# Side-chain substitutions in a minibinder against YoeB

A tyrosine in the C-terminal loop of the endoribonuclease YoeB, from Actinomycetota, marks one side of the site considered here. The site also includes nonpolar side chains from strands and a second loop, along with several charged residues.

The target sequence: MRLVFTPRGWKDYVWWQANDRATLKRINRLIDDALRDPTTGIGKPEPLRHLLAGCWSRRIDEEHRLVYLVDGEDLIVLQARYHYEA

The starting minibinder, 94 residues long: SLVMALLDILAALGIAKIVSKILDKYFPDPEDEKFRKKAMNAARLIESLIIVGRKSKNEKTKAILLEGILNLIKYVVKEIPEEAKKKKKRKANQ

Predicted structure:
């Protein structure tokens, strides 16, 4: 699969690089595992079906989620800070 | 297509900019920070999904994204007046 960042996803990724490298290491592991299998693995992958079909969330920590969309062969990182509460 | 036309209209509206202006005007206080972050996070997610939807070559994906975008917009449009109502009640009780 190809790794794609939206502008928001990249801004969040760079924020972690500047502010918390230990968390960035976890995000890298979450991304690598999502590229291997988008629906199973570390970080308790959950579908966000009530928001969007094909959208998934993995836990970074209590406050933050890695949110990504699978579109064909693209894994599109939408967000890597905060999480949406429905 | 109709889906693409709607995505183009939504992109042109600048939803995150609109939400930011509303938050600056009606929720400027330090006590509003949590709500401002929540609303802006939702608004920026909406704009990220619009970008993905406009670039996707899969019409089924575009339609799914549009549905999710509209649901998020509806959520944000509902939450802002509800929070303003809560804030007004807090001031009245002081």
């Amino acid at each position: 699969m190809r790794l794609v960042f939206t502008p928001r996803g990249w801004k969040d990724y760079v924020w972690w690089q500047a502010n918390d490298r230990a968390t960035l290491k976890r995000i890298n592991r979450l991304i690598d595992d999502a590229l291997r299998d988008p629906t199973t693995g570390i970080g308790k992958p959950e579908p966000l079906r009530h928001l969007l079909a094909g959208c998934w969330s993995r836990r970074i920590d209590e406050e933050h989620r890695l949110v990504y969309l699978v579109d064909g062969e693209d894994l599109i990182v939408l967000q890597a800070r905060y999480h949406y509460e429905a | 297509s109709l889906v693409m036309a709607l995505l183009d209209i939504l992109a042109a509206l600048g939803i995150a900019k609109i939400v930011s202006k509303i938050l600056d005007k009606y929720f400027p206080d330090p006590e509003d920070e949590k709500f401002r972050k929540k609303a802006m996070n939702a608004a920026r997610l909406i704009e990220s999904l619009i970008i993905v939807g406009r670039k996707s070559k899969n019409e089924k994906t575009k339609a799914i994204l549009l549905e999710g975008i509209l649901n998020l917009i509806k959520y944000v449009v509902k939450e802002i007046p509800e929070e303003a109502k809560k804030k007004k009640k807090r001031k009245a009780n002081q």

Every structure here is predicted, and every effect comes from a computed rating of the interface, not from a measurement.

The binder meets the target with helices 3 and 4 and the loop between them. At the start, binder A42, L72 and Y75 all lie against that tyrosine, target Y84. Each candidate is made from the best design so far, called the template, and is compared with it.

Candidate 1. In a word, the prediction for L49D is worse, and by a wide margin. Binder L49, in helix 3, rests against target L78, whereas the aspartate variant cannot be placed reliably on the target. A likely reason is that a short, charged side chain gives up nonpolar contact and is costly to withdraw from water.

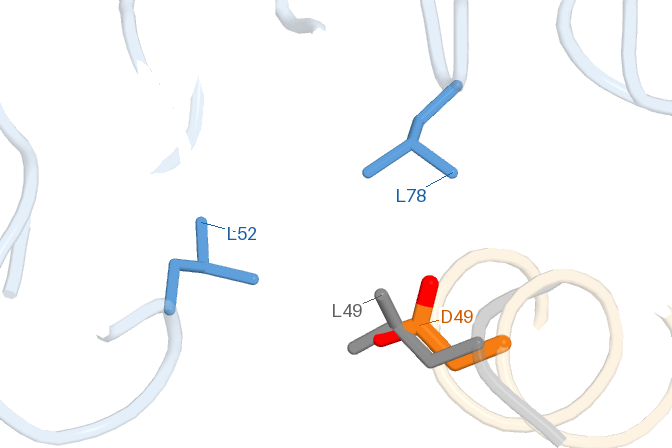
Binder substitution L49D, with the old side chain in gray, the new one in orange, and target L52 and L78 in blue. Throughout, dashed lines are the polar contacts of just the one model drawn; the text follows the consensus of the predictions, so the two can differ.

Candidate 2. Here the binder carries M40K, which is predicted to bind about as well as the template. Neither side chain at this helix 3 position makes lasting contact with the target, which may explain the tolerance. Elsewhere, binder R44 comes near the similarly charged target R8, without evident net cost. M40 stays.

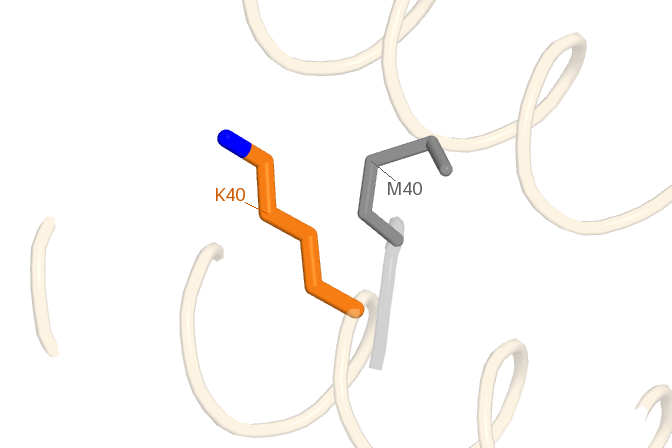
Binder substitution M40K, with no target residue near enough to draw.

Candidate 3. L72P on the binder: predicted binding goes down relative to the template. The leucine in helix 4 touches target L51 and Y84, and with proline the model finds no dependable arrangement of the complex. Proline lacks the backbone hydrogen that a helix uses for bonding, so it may distort helix 4 as well as remove those contacts.

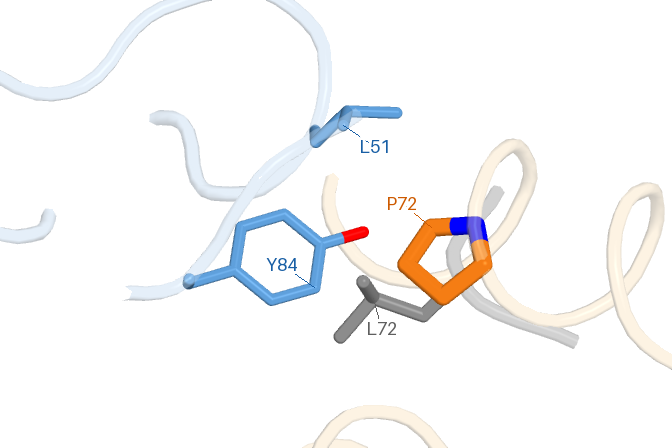
Binder substitution L72P, with target L51 and Y84.

Candidate 4. With L65F, the modelled association seems to deteriorate. Binder L65, in helix 4, fits against target L52 and L69, but the phenylalanine variant has no clear placement. Both side chains are nonpolar, which points to size or shape: a rigid ring may not fit where a branched chain does.

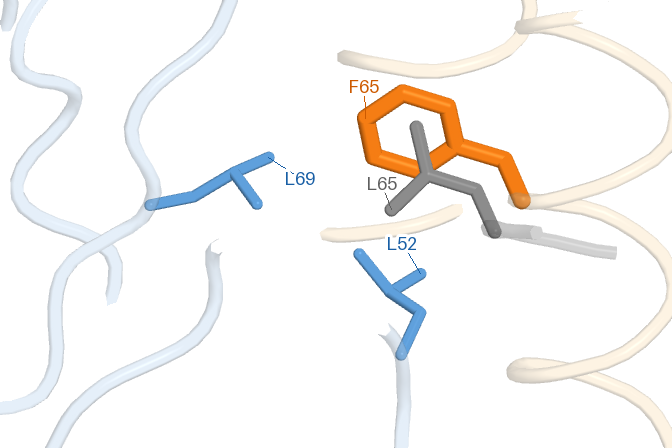
Binder substitution L65F, with target L52 and L69.

Candidate 5. The expected effect of S48Y on affinity is detrimental. Binder S48, in helix 3, only grazes target T6, R8 and L78, and with tyrosine the binder's position becomes uncertain. Light contact need not mean spare room, and the gap is probably too narrow for a ring. The starting design remains the template.

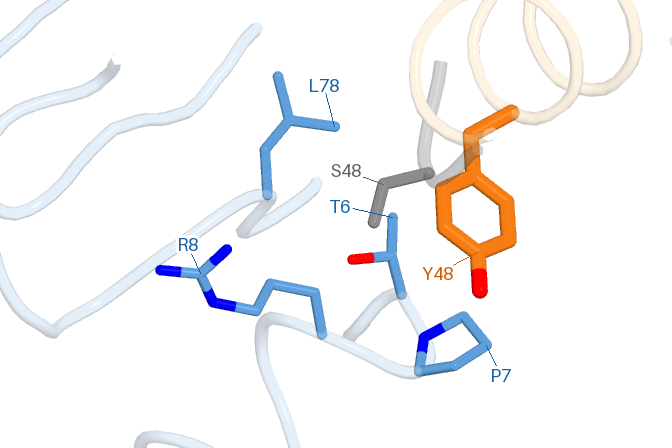
Binder substitution S48Y, with target T6, P7, R8 and L78.

Candidate 6. Against the target, the K38Y form is predicted to perform better than the template. The lysine in helix 3 has no consistent partner, while the tyrosine lies against target Y84, E85 and A86. Its broad ring plausibly gives the target's terminal loop a surface to settle on. K38Y is carried forward.

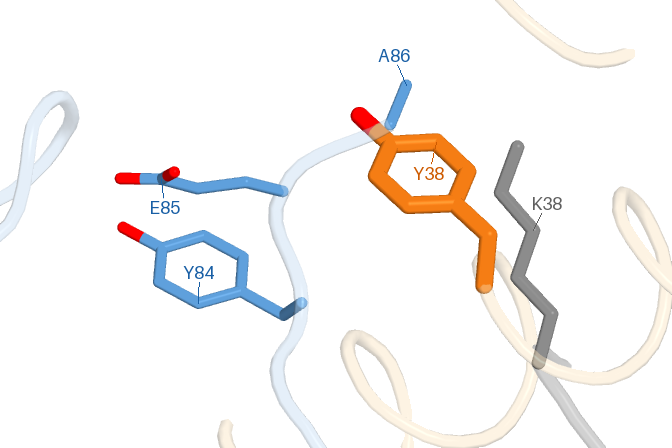
Binder substitution K38Y, with target Y84, E85 and A86.

Candidate 7. The one-word forecast for Y75E is better. In the current template, Y75 in helix 4 leans on target H50, which the glutamate only brushes. Less contact does not itself explain a gain, although a negative charge may suit the neighbourhood of target R49. Y75E joins the template.

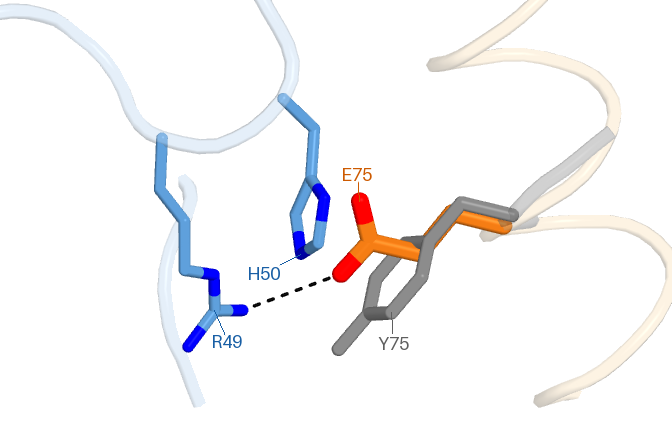
Binder substitution Y75E, with target R49 and H50.

Candidate 8. This binder carries V52Q, which falls far short of the template in predicted binding. Binder V52, in helix 3, sits against target L69 and I76. Glutamine keeps both contacts and also reaches target T6. Elsewhere, binder N41 gains contact with target Y82 and binder L65 with target L69, while binder I64 loses target L52. The added contacts apparently cannot pay for crowding a longer, polar side chain against a nonpolar patch.

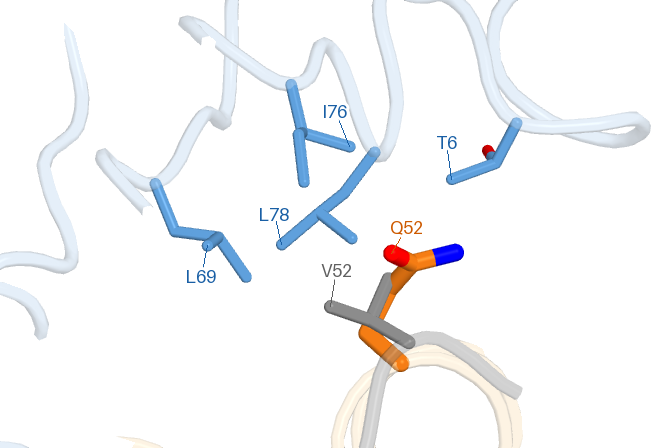
Binder substitution V52Q, with target T6, L69, I76 and L78.

Candidate 9. T61L on the binder: computed binding goes up relative to the template. The threonine in helix 4 both touches and hydrogen bonds to target D71, and leucine keeps only the touch. An exposed hydrogen bond can be worth little because water competes for it, so the larger nonpolar surface may be a good trade. T61L is kept.

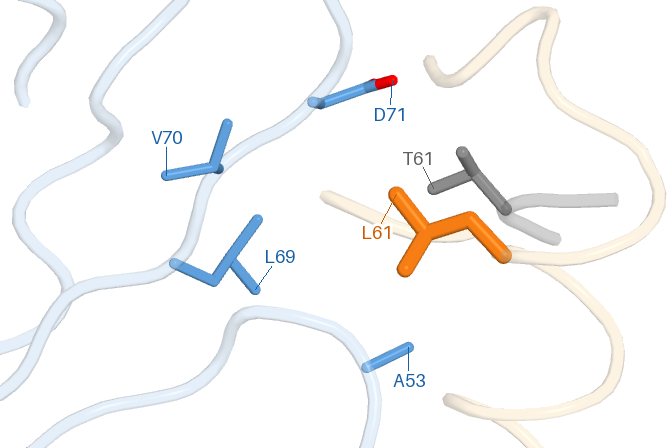
Binder substitution T61L, with target A53, L69, V70 and D71.

Candidate 10. With E75F, the predicted association seems to weaken. The glutamate's light contact with target H50 gives way to a ring lying against target A86. Glutamate now ranks above both tyrosine and phenylalanine at this helix 4 position, which suggests that charge is more useful here than aromatic packing. E75 stays.

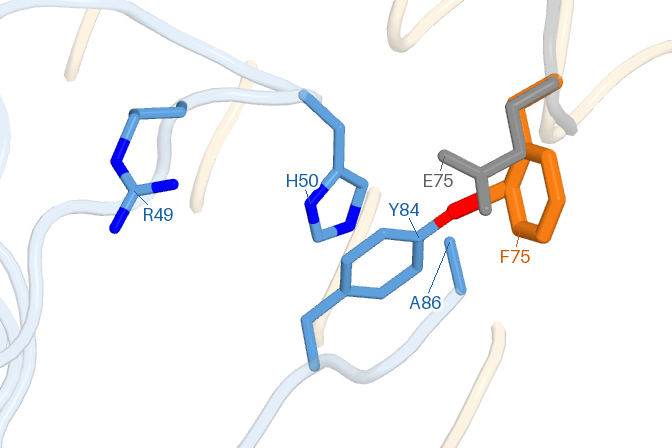
Binder substitution E75F, with target R49, H50, Y84 and A86.

Candidate 11. The expected effect of V52L together with S56Y on affinity is strongly detrimental. In the template, V52 meets target L69 and I76, and S56 in the binder's loop hydrogen bonds to target D71. The double variant gives no trustworthy model of the complex. Both side chains grow, so crowding is plausible, as is loss of the serine's bond, but neither substitution can be blamed alone.

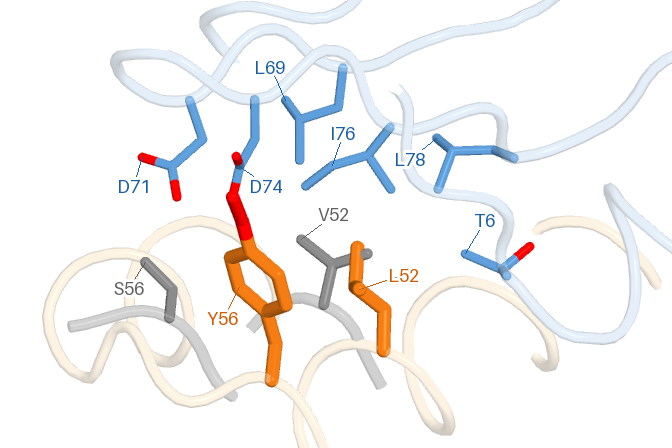
Binder substitutions V52L and S56Y, with target T6, L69, D71, D74, I76 and L78.

Candidate 12. The form with A42K and I64Q is predicted to perform better against the target than the template. In helix 3, lysine keeps the contact that alanine makes with target Y84. In helix 4, glutamine only skims target A53, where isoleucine sits more closely. These contacts do not explain the gain or show which substitution supplies it. Both are carried forward.

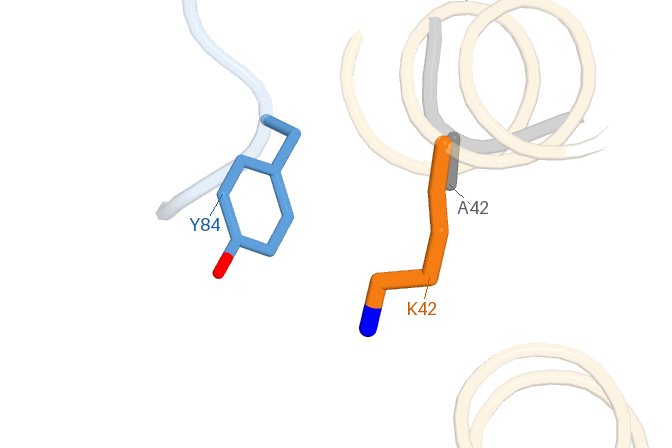
Binder substitution A42K, with target Y84.

Candidate 13. Summed up in a word, the prediction for N41V with G68W is worse. Binder N41, in helix 3, hydrogen bonds to target Q79 and the backbone of target H83, while valine simply rests on target Y82. In helix 4, G68 hardly meets target L51 and L52, while tryptophan spreads over target L48, R49, L52 and C55. Lost hydrogen bonds, excess bulk or both could be responsible.

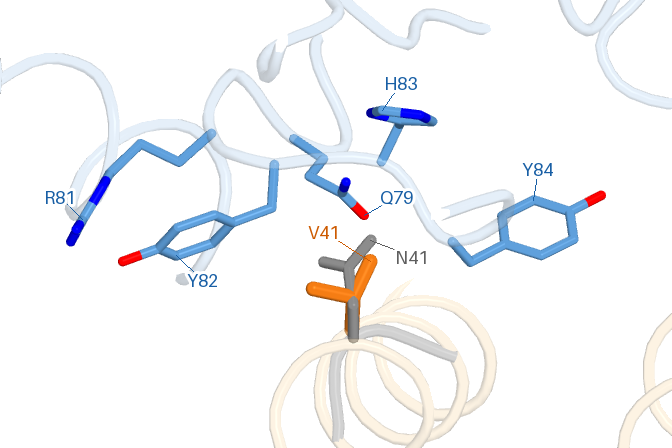
Binder substitution N41V, with target Q79, R81, Y82, H83 and Y84.

Candidate 14. L45N on the binder: predicted binding drops far below that of the template. Both residues at this helix 3 position contact target Y84, and asparagine adds a hydrogen bond to its backbone. Around it, binder Y38 loses target E85, binder K42 loses target Y84, and binder N41 trades its bond with target Q79 for one with target R8. The new polar bonds probably cannot replace leucine's nonpolar bulk.

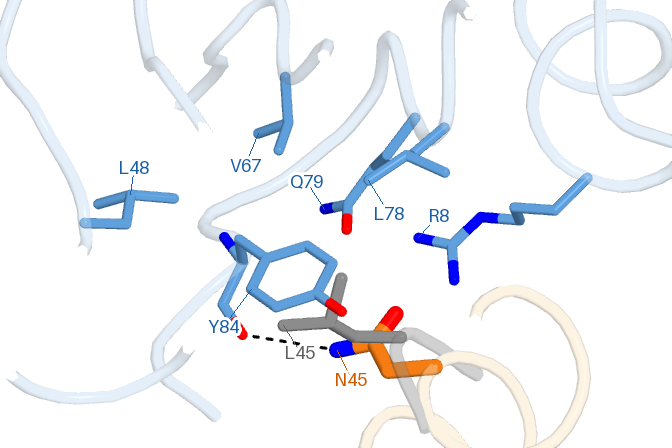
Binder substitution L45N, with target R8, L48, V67, L78, Q79 and Y84.

Candidate 15. With V52A, the modelled association seems to improve. Valine presses on target L69 and I76, whereas alanine only brushes these and target T6 and L78. Meanwhile, binder S48 gains hydrogen bonds to target T6 and the backbone of target L78, and binder N41 gains one to target R8. The close approach of like charges between binder R44 and target R8 disappears, as does the contact of binder K42 with target Y84. A smaller residue may let helix 3 seat better, which would fit the poor results of both candidates with larger residues here. V52A enters the template.

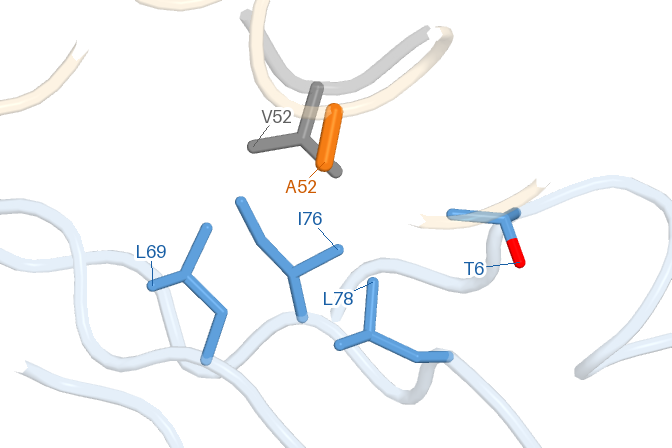
Binder substitution V52A, with target T6, L69, I76 and L78.

Candidate 16. The computed effect of I69W on affinity is severely detrimental. Binder I69, in helix 4, grazes target L52, and tryptophan grazes target L51 instead. Binder L45 gains contacts with target L52, V67 and L78, and binder K42 no longer lies near the like charge of target R49. However, binder N41 loses its bond to target R8, and binder I51 leaves target P7. Such scattered changes suggest that the large ring disturbs how the binder's helices fit together.

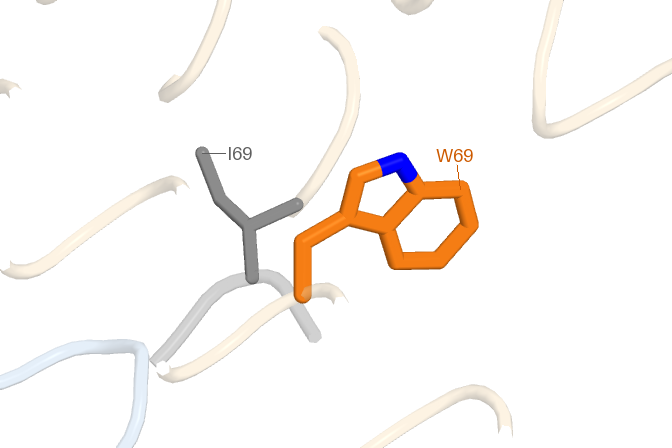
Binder substitution I69W, with no target residue near enough to draw.

Candidate 17. Against the target, the K57R form is expected to perform on a par with the template. Lysine and arginine at this loop position each make only glancing contact with target D71. Charge and contact are both preserved, which is consistent with the flat result. K57 stays.

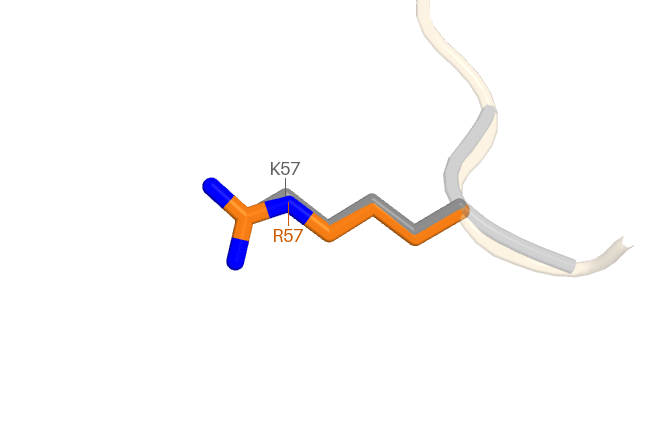
Binder substitution K57R, with no target residue near enough to draw.

Candidate 18. In a word, the prediction for Q64M is neutral. The glutamine in helix 4 lightly touches target L51 and A53, and methionine sits more firmly on target A53. Closer packing at this spot seems to offer little, and the template keeps Q64.

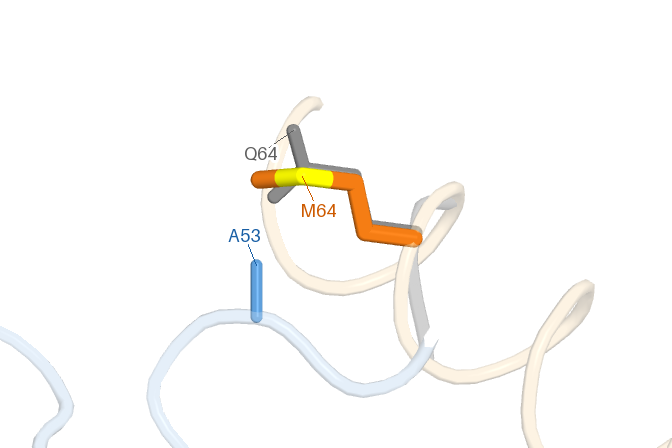
Binder substitution Q64M, with target A53.

The best design overall is candidate 15, which carries K38Y, A42K, V52A, T61L, I64Q and Y75E. It ranks far above the start in predicted binding, and its interface is modelled with confidence.

Its sequence: SLVMALLDILAALGIAKIVSKILDKYFPDPEDEKFRKYAMNKARLIESLIIAGRKSKNEKLKAQLLEGILNLIKEVVKEIPEEAKKKKKRKANQ

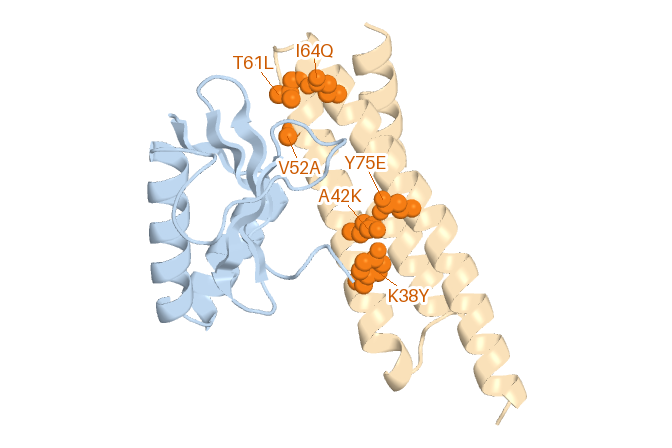
The whole final complex, with the target in pale blue, the binder in pale orange, and the side chains that differ from the start as orange spheres.

Against this target, the predictions favor a nonpolar centre built from leucines. In the final model, binder L45 meets target Y84, binder L49 meets target L52 and L78, and binder L61 and L65 meet target L69. At the edges, they favor a tyrosine at binder position 38, lying along target Y84 to A86, and a glutamate at binder position 75, which forms a salt bridge with target R49.

They also favor compact side chains beside that centre. Alanine does best of the residues tried at binder position 52, and comes with hydrogen bonds from binder S48 to target T6 and L78. Binder N41 bonds to target R8, Q79 and H83, and binder S56 to target D71, although neither is varied alone. Binder positions 40, 57 and 64 appear more tolerant.

The changes to avoid, according to the predictions, are polar or charged replacements for binder L45 and L49, longer side chains at 52, large rings at 48, 65 and 69, aromatic residues at 75, and proline at 72. Extra contact alone is a poor guide here, and the modelled site seems to reward side chains whose size and polarity let both helices sit well.